The target is a response regulator transcription factor from Gulosibacter, possibly just one domain of it.

Target sequence: MARIDVVIADQHHLVRAGFSLILQSLDGVNVAEADSVDGAVELVAKHRPRLVLISVKLGERSGFELTRRIRQLGEPQPRILIMVGSRDGDVAELVTRSGADGTVAKYATPEEIVASVRGAVAA

Starting nanobody, numbered sequentially rather than by an antibody scheme: DVQLVESGGGVVQPGGSLRLSCVASGYISGDMLMGWYRQAPGKEREKVAHIFDEDFTVYADSAKGRFTISRDESKNTVYLQMNSLRPEDTAAYYCRALDLITDDSYWGQGTLVTVSS

Structure prediction before any mutation:
Amino acid sequence: MARIDVVIADQHHLVRAGFSLILQSLDGVNVAEADSVDGAVELVAKHRPRLVLISVKLGERSGFELTRRIRQLGEPQPRILIMVGSRDGDVAELVTRSGADGTVAKYATPEEIVASVRGAVAA
Amino acid sequence: DVQLVESGGGVVQPGGSLRLSCVASGYISGDMLMGWYRQAPGKEREKVAHIFDEDFTVYADSAKGRFTISRDESKNTVYLQMNSLRPEDTAAYYCRALDLITDDSYWGQGTLVTVSS
């Protein structure tokens, strides 16, 4: 019974490893990683996580494309947060129109990352 | 670094059309949010349209149904097709590139659009 609570989709190994390490320090949180759109969709379809963290860039493809594909999988749906470096308000509008639930700062402190994840899954 | 050059502005009658172009030198990968903004004399700059890719575009309410943003990656160019132009569309139009990862923002010099009879 290896339930997956969070899927992290980012092409950069160090980014995924950093987020995974921080999140796995939380009791009872299981994390899976993907480095591509297709890999992430497969993990979400198989495990139905409560939360997906998606980089805006996944190789030649976009995290917004991944968001759209996850929204097409039917119920149950995860919370989706886009990992961005920018806090510009025009980015937030793009994120919302893509179907994501919000953003998380890609270079946030461990405390900020934990707070974002707990807020997203508690809803 | 990125340099943006707008063109295609001019004087047009109400109801007319113009196509603006923004050519980027040193074009960056698909992690850039490209957009058009405008500023009328004595007013604050306002958003017109943004494009991440052909599937993800956003329009200001004032532009919906009349303006179309598009992008040609092979030419490092972003376009704004403006139809059914009105006097209130008169402004300097600016191209912007925003790097979604670094938060770096680049602006063009602007191209003037005047809508009057």
């Amino acid at each position: 019974m290896a339930r997956i609570d969070v899927v992290i989709a980012d092409q950069h190994h160090l980014v995924r490893a950093g987020f995974s390490l921080i999140l796995q320090s939380l009791d009872g949180v299981n994390v899976a990683e993907a480095d591509s759109v297709d890999g992430a969709v497969e993990l979400v379809a198989k495990h139905r996580p409560r939360l997906v963290l998606i980089s805006v860039k996944l190789g030649e493809r976009s995290g917004f494309e991944l968001t759209r594909r996850i929204r097409q999988l039917g119920e149950p749906q995860p919370r989706i947060l886009i990992m961005v470096g920018s806090r510009d308000g025009d980015v937030a509008e793009l994120v919302t129109r893509s179907g994501a639930d919000g953003t998380v700062a890609k270079y946030a402190t461990p405390e900020e990352i934990v707070a974002s994840v707990r807020g997203a899954v508690a809803a | 670094d990125v340099q943006l050059v707008e063109s295609g502005g001019g004087v047009v009658q109400p109801g007319g059309s113009l196509r603006l172009s923004c050519v980027a030198s040193g074009y960056i990968s698909g992690d850039m949010l490209m957009g058009w903004y405008r500023q009328a004399p004595g007013k604050e700059r306002e958003k017109v349209a943004h494009i991440f890719d052909e599937d993800f575009t956003v329009y200001a309410d004032s532009a919906k149904g009349r303006f179309t943003i598009s992008r040609d990656e092979s030419k490092n160019t972003v376009y704004l097709q403006m139809n059914s132009l009105r006097p209130e569309d008169t402004a300097a139009y600016y191209c912007r590139a925003l790097d979604l990862i670094t938060d770096d923002s680049y602006w063009g010099q602007g191209t003037l659009v005047t809508v009057s009879s």

All structures and binding effects described here are computed predictions, not measurements.

## Mutant 1

Q: Does S29D+I101A compromise recognition of the target?

A: Yes, predicted recognition is compromised. Binder S29 in CDR1 has no steady contact, while I101 in CDR3 rests against target V56. Alanine may be too short to keep that hydrophobic contact, but the mutant cannot be placed reliably on the target. The starting design remains the running best.

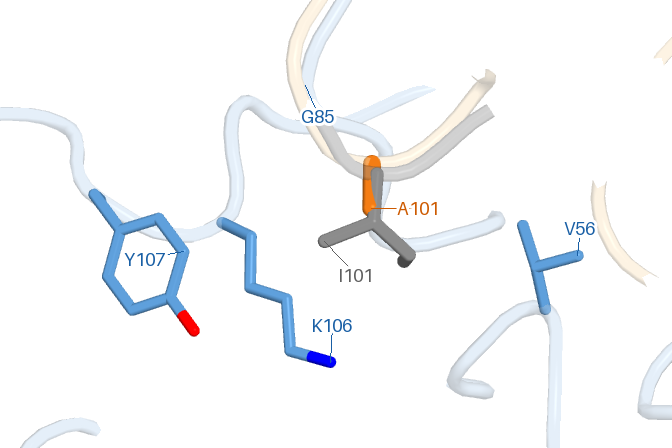
I101A, with the old side chain in gray, the new one in orange, and target V56, G85, K106 and Y107 in blue. Each close-up shows one of several predicted models, with close polar atoms joined by dashes; some don't hold up in repeat predictions, and the text doesn't count them.

## Mutant 2

Q: Does F52L+V58F+D103E leave the target bound more firmly than the running best does?

A: No, less firmly, by prediction. In the binder's CDR2, F52 lies against target S62, F64 and L94, and V58 against target E93. CDR3's D103 hydrogen-bonds to target S86. Resizing all three may spoil the fit, though no dependable model shows how.

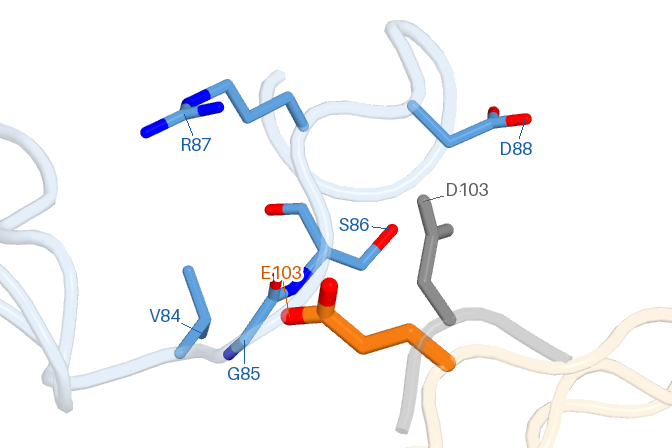
D103E laid onto the earlier design's pose, near target G85, S86 and D88.

## Mutant 3

Q: Hypothetically, would V58H+T102V make this binder worse at binding the target or better?

A: Far better, in the prediction. Where binder V58 touched target E93, H58 leans on target R97 and hydrogen-bonds to it, which a valine side chain cannot do. In CDR3, T102 had no steady contact and V102 only grazes target S86, so histidine seems the likelier contributor, though neither is tested alone. Despite losing the salt bridge from binder D55 to target R68, this mutant becomes the running best.

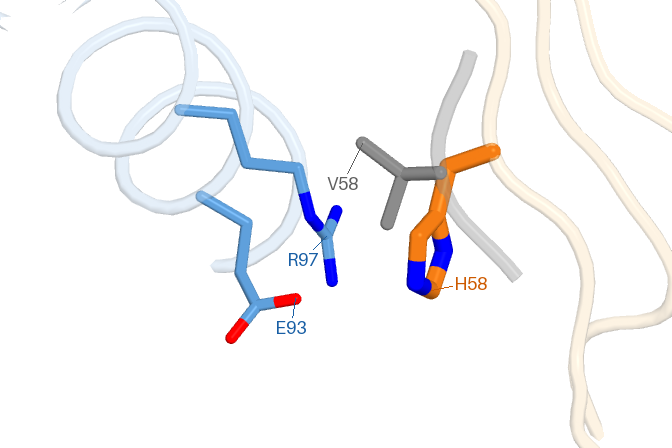
V58H beside target E93 and R97.

## Mutant 4

Q: How would you characterise the effect of D55E+L100V on binding to the target?

A: Unfavourable: predicted binding suffers. In CDR2, E55 trades a backbone hydrogen bond for a salt bridge with target R68. In CDR3, V100 keeps the backbone bonds to target G85 and S86 and still touches V56 and V91, but lacks leucine's reach to F64 and L94. The lost hydrophobic contact may outweigh the new charge pair.

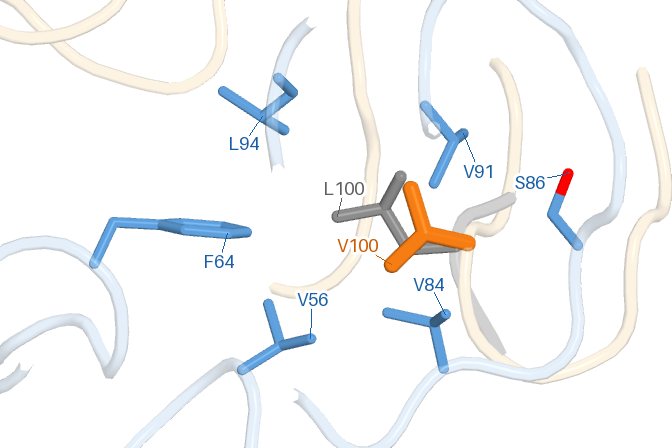
L100V among target V56, F64, V91 and L94.

## Mutant 5

Q: Is D31F+L98F likely to be harmful to binding?

A: No, it is predicted to be beneficial. Binder D31 in CDR1 hardly reached target V56 and K57, whereas F31 lies against both, plus R61 and S62. In CDR3, F98 keeps leucine's contacts with target D88 and V91 and adds S86. The rings probably help by covering more surface, and both join the running best.

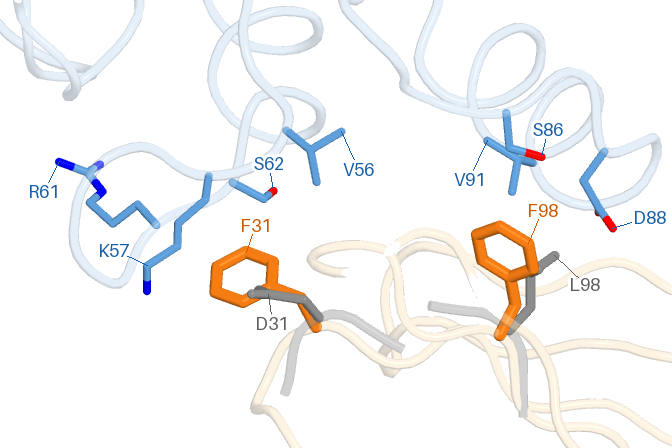
D31F+L98F, with the old binder laid onto the new pose, near target V56, K57, R61, S86 and V91.

## Mutant 6

Q: Does F31Y+H50D+F56S compromise recognition of the target?

A: No, predicted recognition improves. Binder Y31 keeps the ring contacts and, now carrying a hydroxyl, hydrogen-bonds to the backbone of target G59 and R61. In CDR2, H50 touched target D90 and E93; D50 forms a salt bridge with target R97, although it sits near the like-charged D90. Binder S56 gives up phenylalanine's contacts with target F64, R68, L94 and S98 for hydrogen bonds to R97. Binder D53 also gains a salt bridge with target R68. These polar links plausibly repay the lost packing, and all three mutations carry forward.

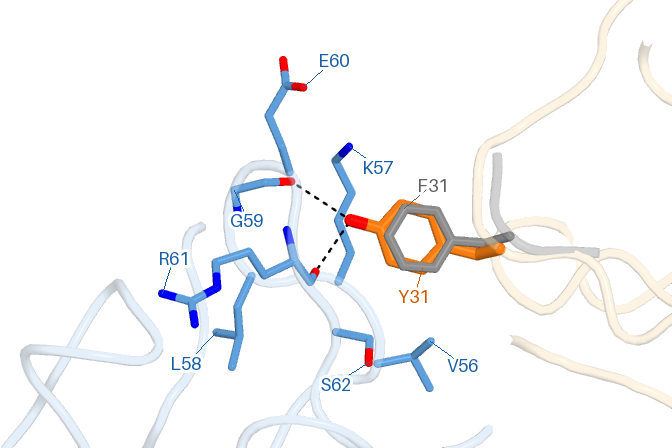
F31Y beside target V56 through S62, including G59 and R61.

## Mutant 7

Q: I'm curious: does Y31F+D50H leave the target bound more firmly than the running best does?

A: No, much less firmly, as modelled. Binder F31 keeps its packing but loses the bonds to target G59 and R61, and binder H50 touches target E93 instead of pairing with R97. Binder S56 also lets go of target R97, suggesting that the serine is useful only with the right partners.

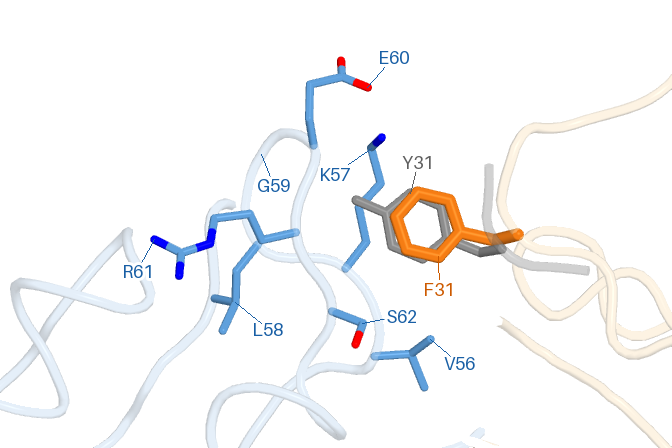
Y31F near target K57, G59, R61 and S62.

## Mutant 8

Q: Would Y31F+D50H+H58V make this binder worse at binding the target or better?

A: Far worse, by prediction. Binder F31 again lacks tyrosine's hydrogen bonds, and H50, now against target D90, offers no salt bridge to target R97. Binder V58 touches target E93 and R97 as histidine did, but that evidently does not compensate.

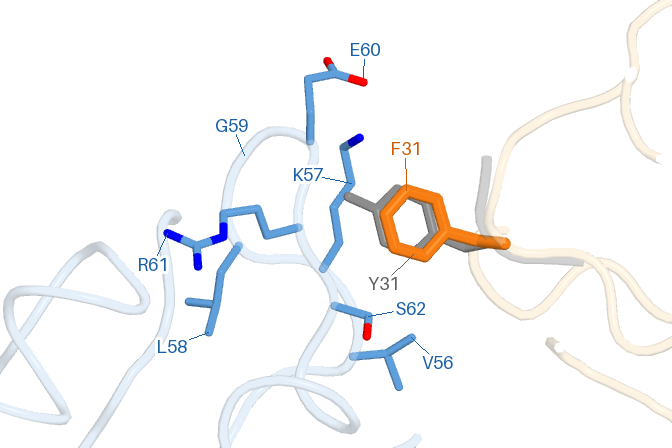
Y31F with target V56, G59 and R61.

## Mutant 9

Q: What is the effect of D50H+H58V on binding to the target?

A: Strongly unfavourable: computed binding suffers. Binder H50 rests on target D90 without the bridge to R97, while binder V58 keeps histidine's contacts and adds target L94. Binder Y31, though unchanged, loses its bonds to target G59 and R61, so CDR2 may influence how CDR1 sits.

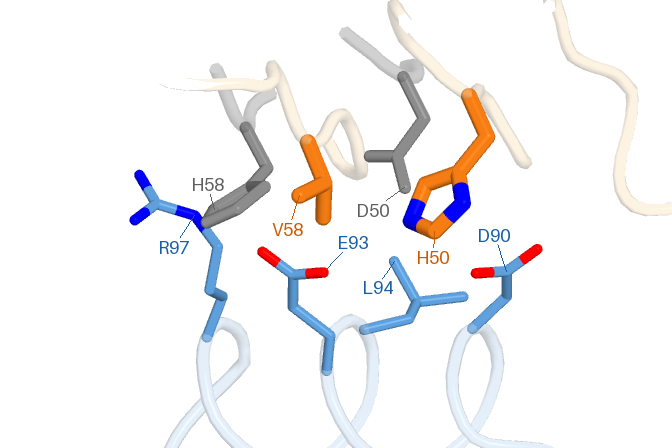
D50H+H58V near target D90, E93, L94 and R97.

## Mutant 10

Q: Is Y31F+S56F+H58V likely to be harmful to binding?

A: Yes, it is expected to be very harmful. It removes the binder hydroxyls at Y31 and S56, residues that bonded to the target's G59 and R61 backbone and to R97, respectively. It also replaces the histidine lying against target E93 and R97. No trustworthy arrangement emerges, so the new contacts are unknown.

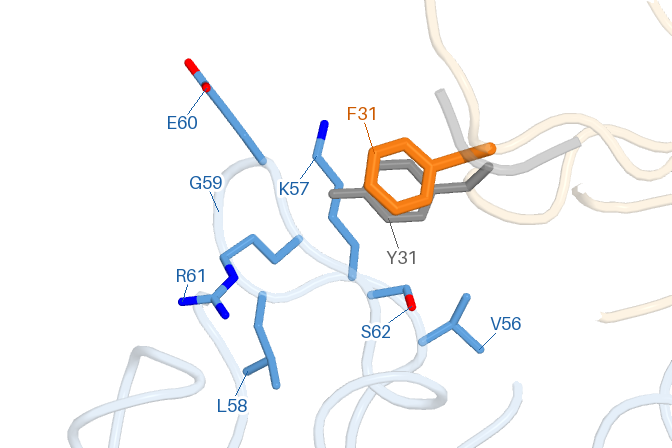
Y31F alongside target G59, E60 and R61.

## Mutant 11

Q: Does D50A+I51M+D55Y compromise recognition of the target?

A: Yes, predicted recognition is badly compromised. Binder A50 loses the bridge to target R97 and merely brushes L94, while binder M51 loses isoleucine's faint touch on target R97. Binder Y55 spreads over target S62, F64, E65 and R68, where aspartate only grazed R68. However, the binder shifts and its Y31 loses the bonds to the target backbone, so added surface seems a poor exchange here.

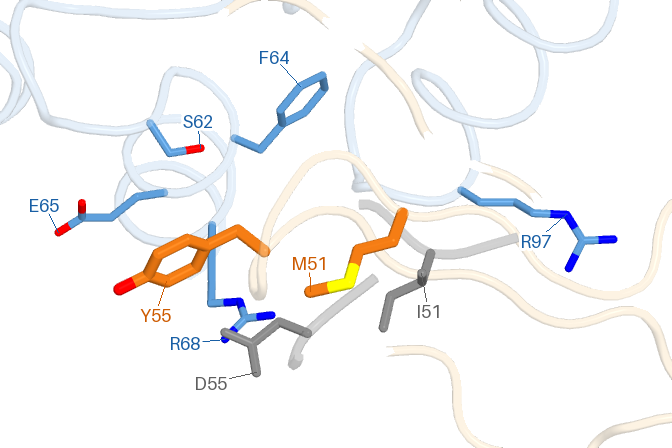
I51M+D55Y near target S62, F64, E65, R68 and R97.

## Mutant 12

Q: I would appreciate your insight: does F98E+D103S hold the target more firmly than the running best does?

A: No, far less firmly, by prediction. Binder F98 lay against target S86, D88 and V91, where glutamate would probably lose packing and be repelled by D88. Binder D103 bonded to the backbone of target G85 and paired with K106, a salt bridge serine cannot make. The mutant's own placement is uncertain.

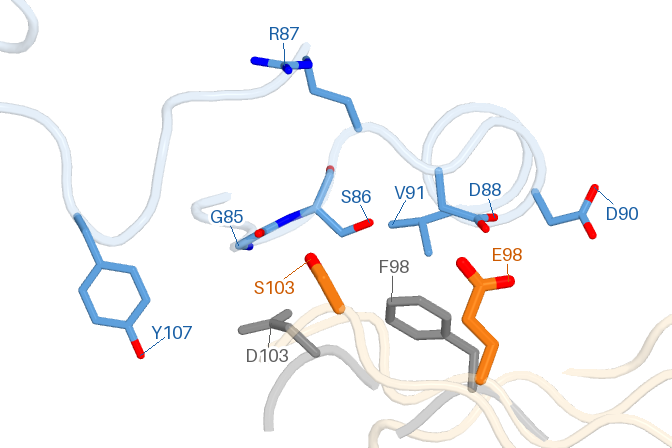
F98E+D103S laid onto the earlier design's pose, near target G85, S86, D88 and V91.

## Mutant 13

Q: Hypothetically, would D50L+L100P make binding worse or better?

A: Much worse, as computed. Leucine lacks the charge that paired binder D50 with target R97. Proline replaces the binder leucine nestled among target V56, F64 and V91, and may distort CDR3. With no reliable model, either or both could be responsible.

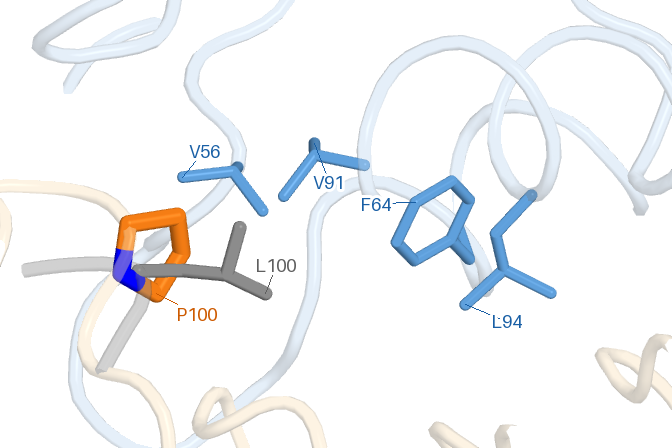
L100P beside target V56, F64, V91 and L94.

## Mutant 14

Q: How does Y31F+L33P affect binding to the target?

A: Very unfavourably: predicted binding suffers, and no convincing complex emerges. Besides removing the hydroxyl of binder Y31, the mutant replaces CDR1's L33, which touched target D90 and L94. Proline lacks a backbone NH and could unsettle the strand there.

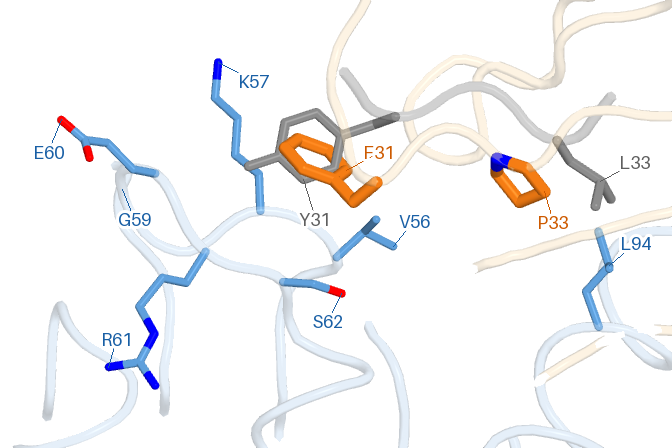
Y31F+L33P near target G59, R61 and L94.

## Mutant 15

Q: Is S56D+F98W likely to be harmful to binding?

A: Yes, the predicted harm is large. Binder S56 hydrogen-bonded to target R97, so aspartate might seem a natural partner, while tryptophan may be too bulky for binder F98's place against target S86, D88 and V91. The mutant has no dependable position, and the contacts leave the cause open.

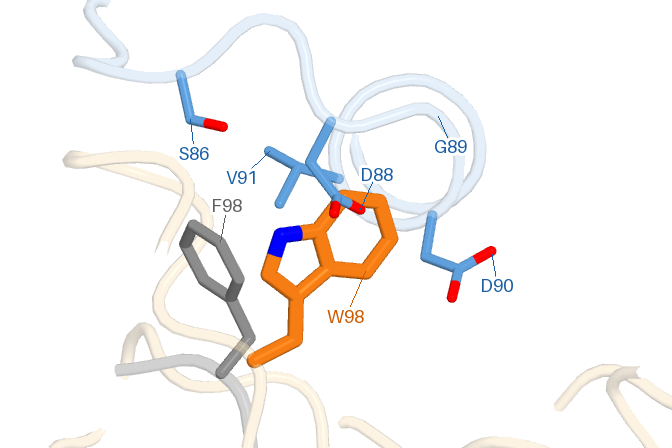
F98W laid onto the earlier design's pose, near target S86, D88 and V91.

## Mutant 16

Q: Does D50L+D103Y compromise recognition of the target?

A: Yes, severely, in the prediction. Binder D50 and D103 formed salt bridges with target R97 and K106, respectively, and neither replacement is charged. Losing both is a plausible cause, though the new side chains cannot be located with confidence.

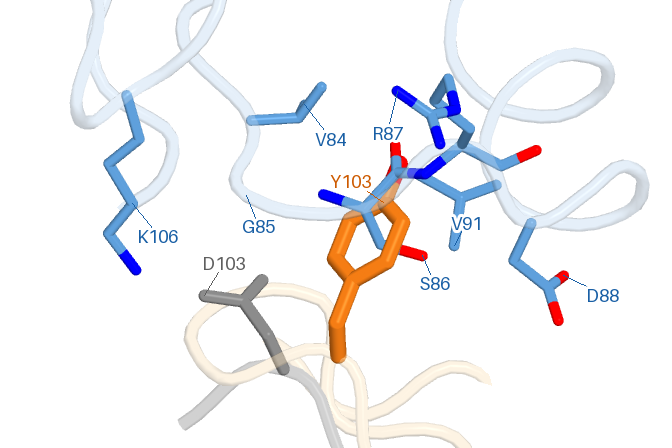
D103Y laid onto the earlier design's pose, near target G85, S86 and K106.

## Mutant 17

Q: Does F52W+D53N leave the target bound more firmly than the running best does?

A: No, far less firmly, as computed. Tryptophan may crowd the spot where binder F52 met target S62, F64 and L94, and asparagine cannot keep binder D53's salt bridge with target R68. Both ideas rest on the old contacts, since the mutant's placement is unresolved.

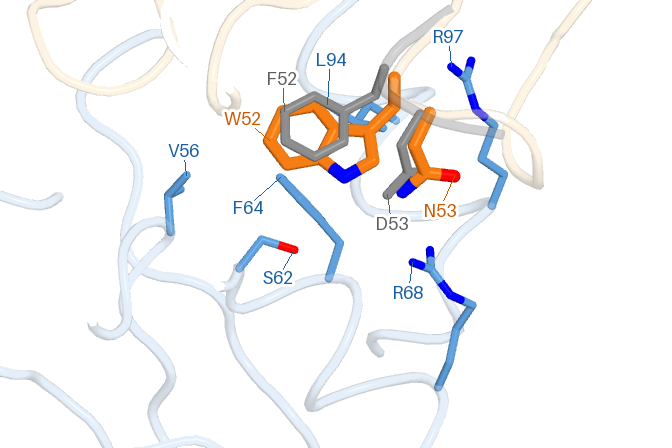
F52W+D53N laid onto the earlier design's pose, near target S62, F64, R68 and L94.

## Mutant 18

Q: Would D50N+D55K make this binder worse at binding the target or better?

A: Worse, by prediction. Binder N50 removes the like-charge approach to target D90, which it only skims, but forfeits the bridge to R97. Binder S56 loses its bonds to that arginine too. Binder K55 touches target R68 more than aspartate did, bringing positive charges together. Relieving the repulsion at D90 apparently does not cover these costs.

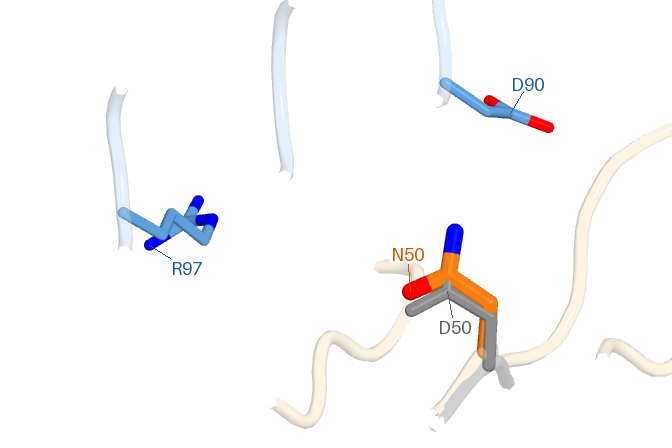
D50N with target D90 and R97.

## Mutant 19

Q: How would you characterise the effect of Y31F+S56F+F98L on binding?

A: Unfavourable: modelled binding suffers. Binder F31 loses tyrosine's hydrogen bonds and touches only target K57 and S62. Binder F56 exchanges the bonds to target R97 for contact with F64, L94 and S98, and binder L98 no longer reaches target S86. The bridge from binder D53 to target R68 also goes. The regained packing seems insufficient, and the running best stands.

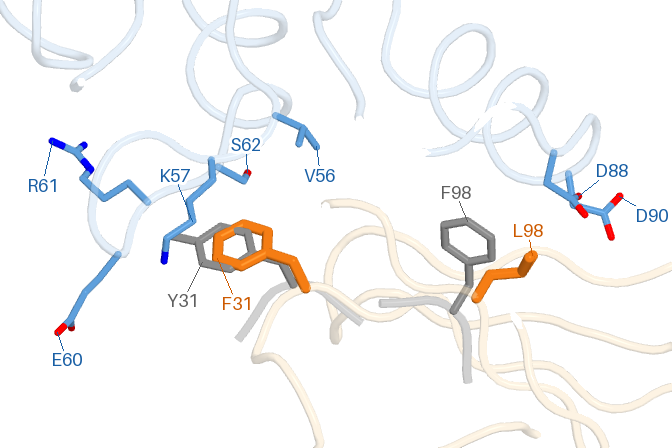
Y31F+F98L near target K57, R61, S62 and D88.

## The final design

The overall best is mutant 6, which is predicted to bind far better than the starting nanobody and differs from it by D31Y+H50D+F56S+V58H+L98F+T102V.

Final sequence: DVQLVESGGGVVQPGGSLRLSCVASGYISGYMLMGWYRQAPGKEREKVADIFDEDSTHYADSAKGRFTISRDESKNTVYLQMNSLRPEDTAAYYCRAFDLIVDDSYWGQGTLVTVSS

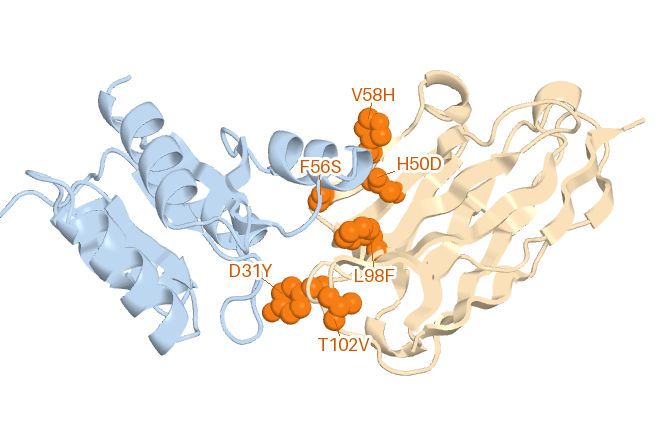
The whole final complex, with the target in pale blue, the binder in pale orange, and side chains that differ from the start as orange spheres.

## What this target wants

The predictions favour a hydrophobic centre: binder F52 against target F64 and L94, binder L100 against target V56, F64 and V91, and binder F98 and L33 against target V91 and L94, respectively. At binder position 31 they favour tyrosine, which both covers a target loop and hydrogen-bonds to its backbone.

Around that centre, they favour polar partners for the target's charges. Target R97 is met by the binder's acidic D50, small polar S56 and the ring of H58. Binder D53 and D103 pair with target R68 and K106. The binder's Y37, K47 and R96, never varied, engage target D90, with R96 also reaching target D88.

Because mutations always come in groups, advice on single positions is inferred. The predictions argue against removing the binder's acids at 50, 53 and 103 or its hydroxyl at 31, shortening L100, placing proline at 33 or 100, putting tryptophan at 52 or 98, or setting an acid at 98 beside target D88.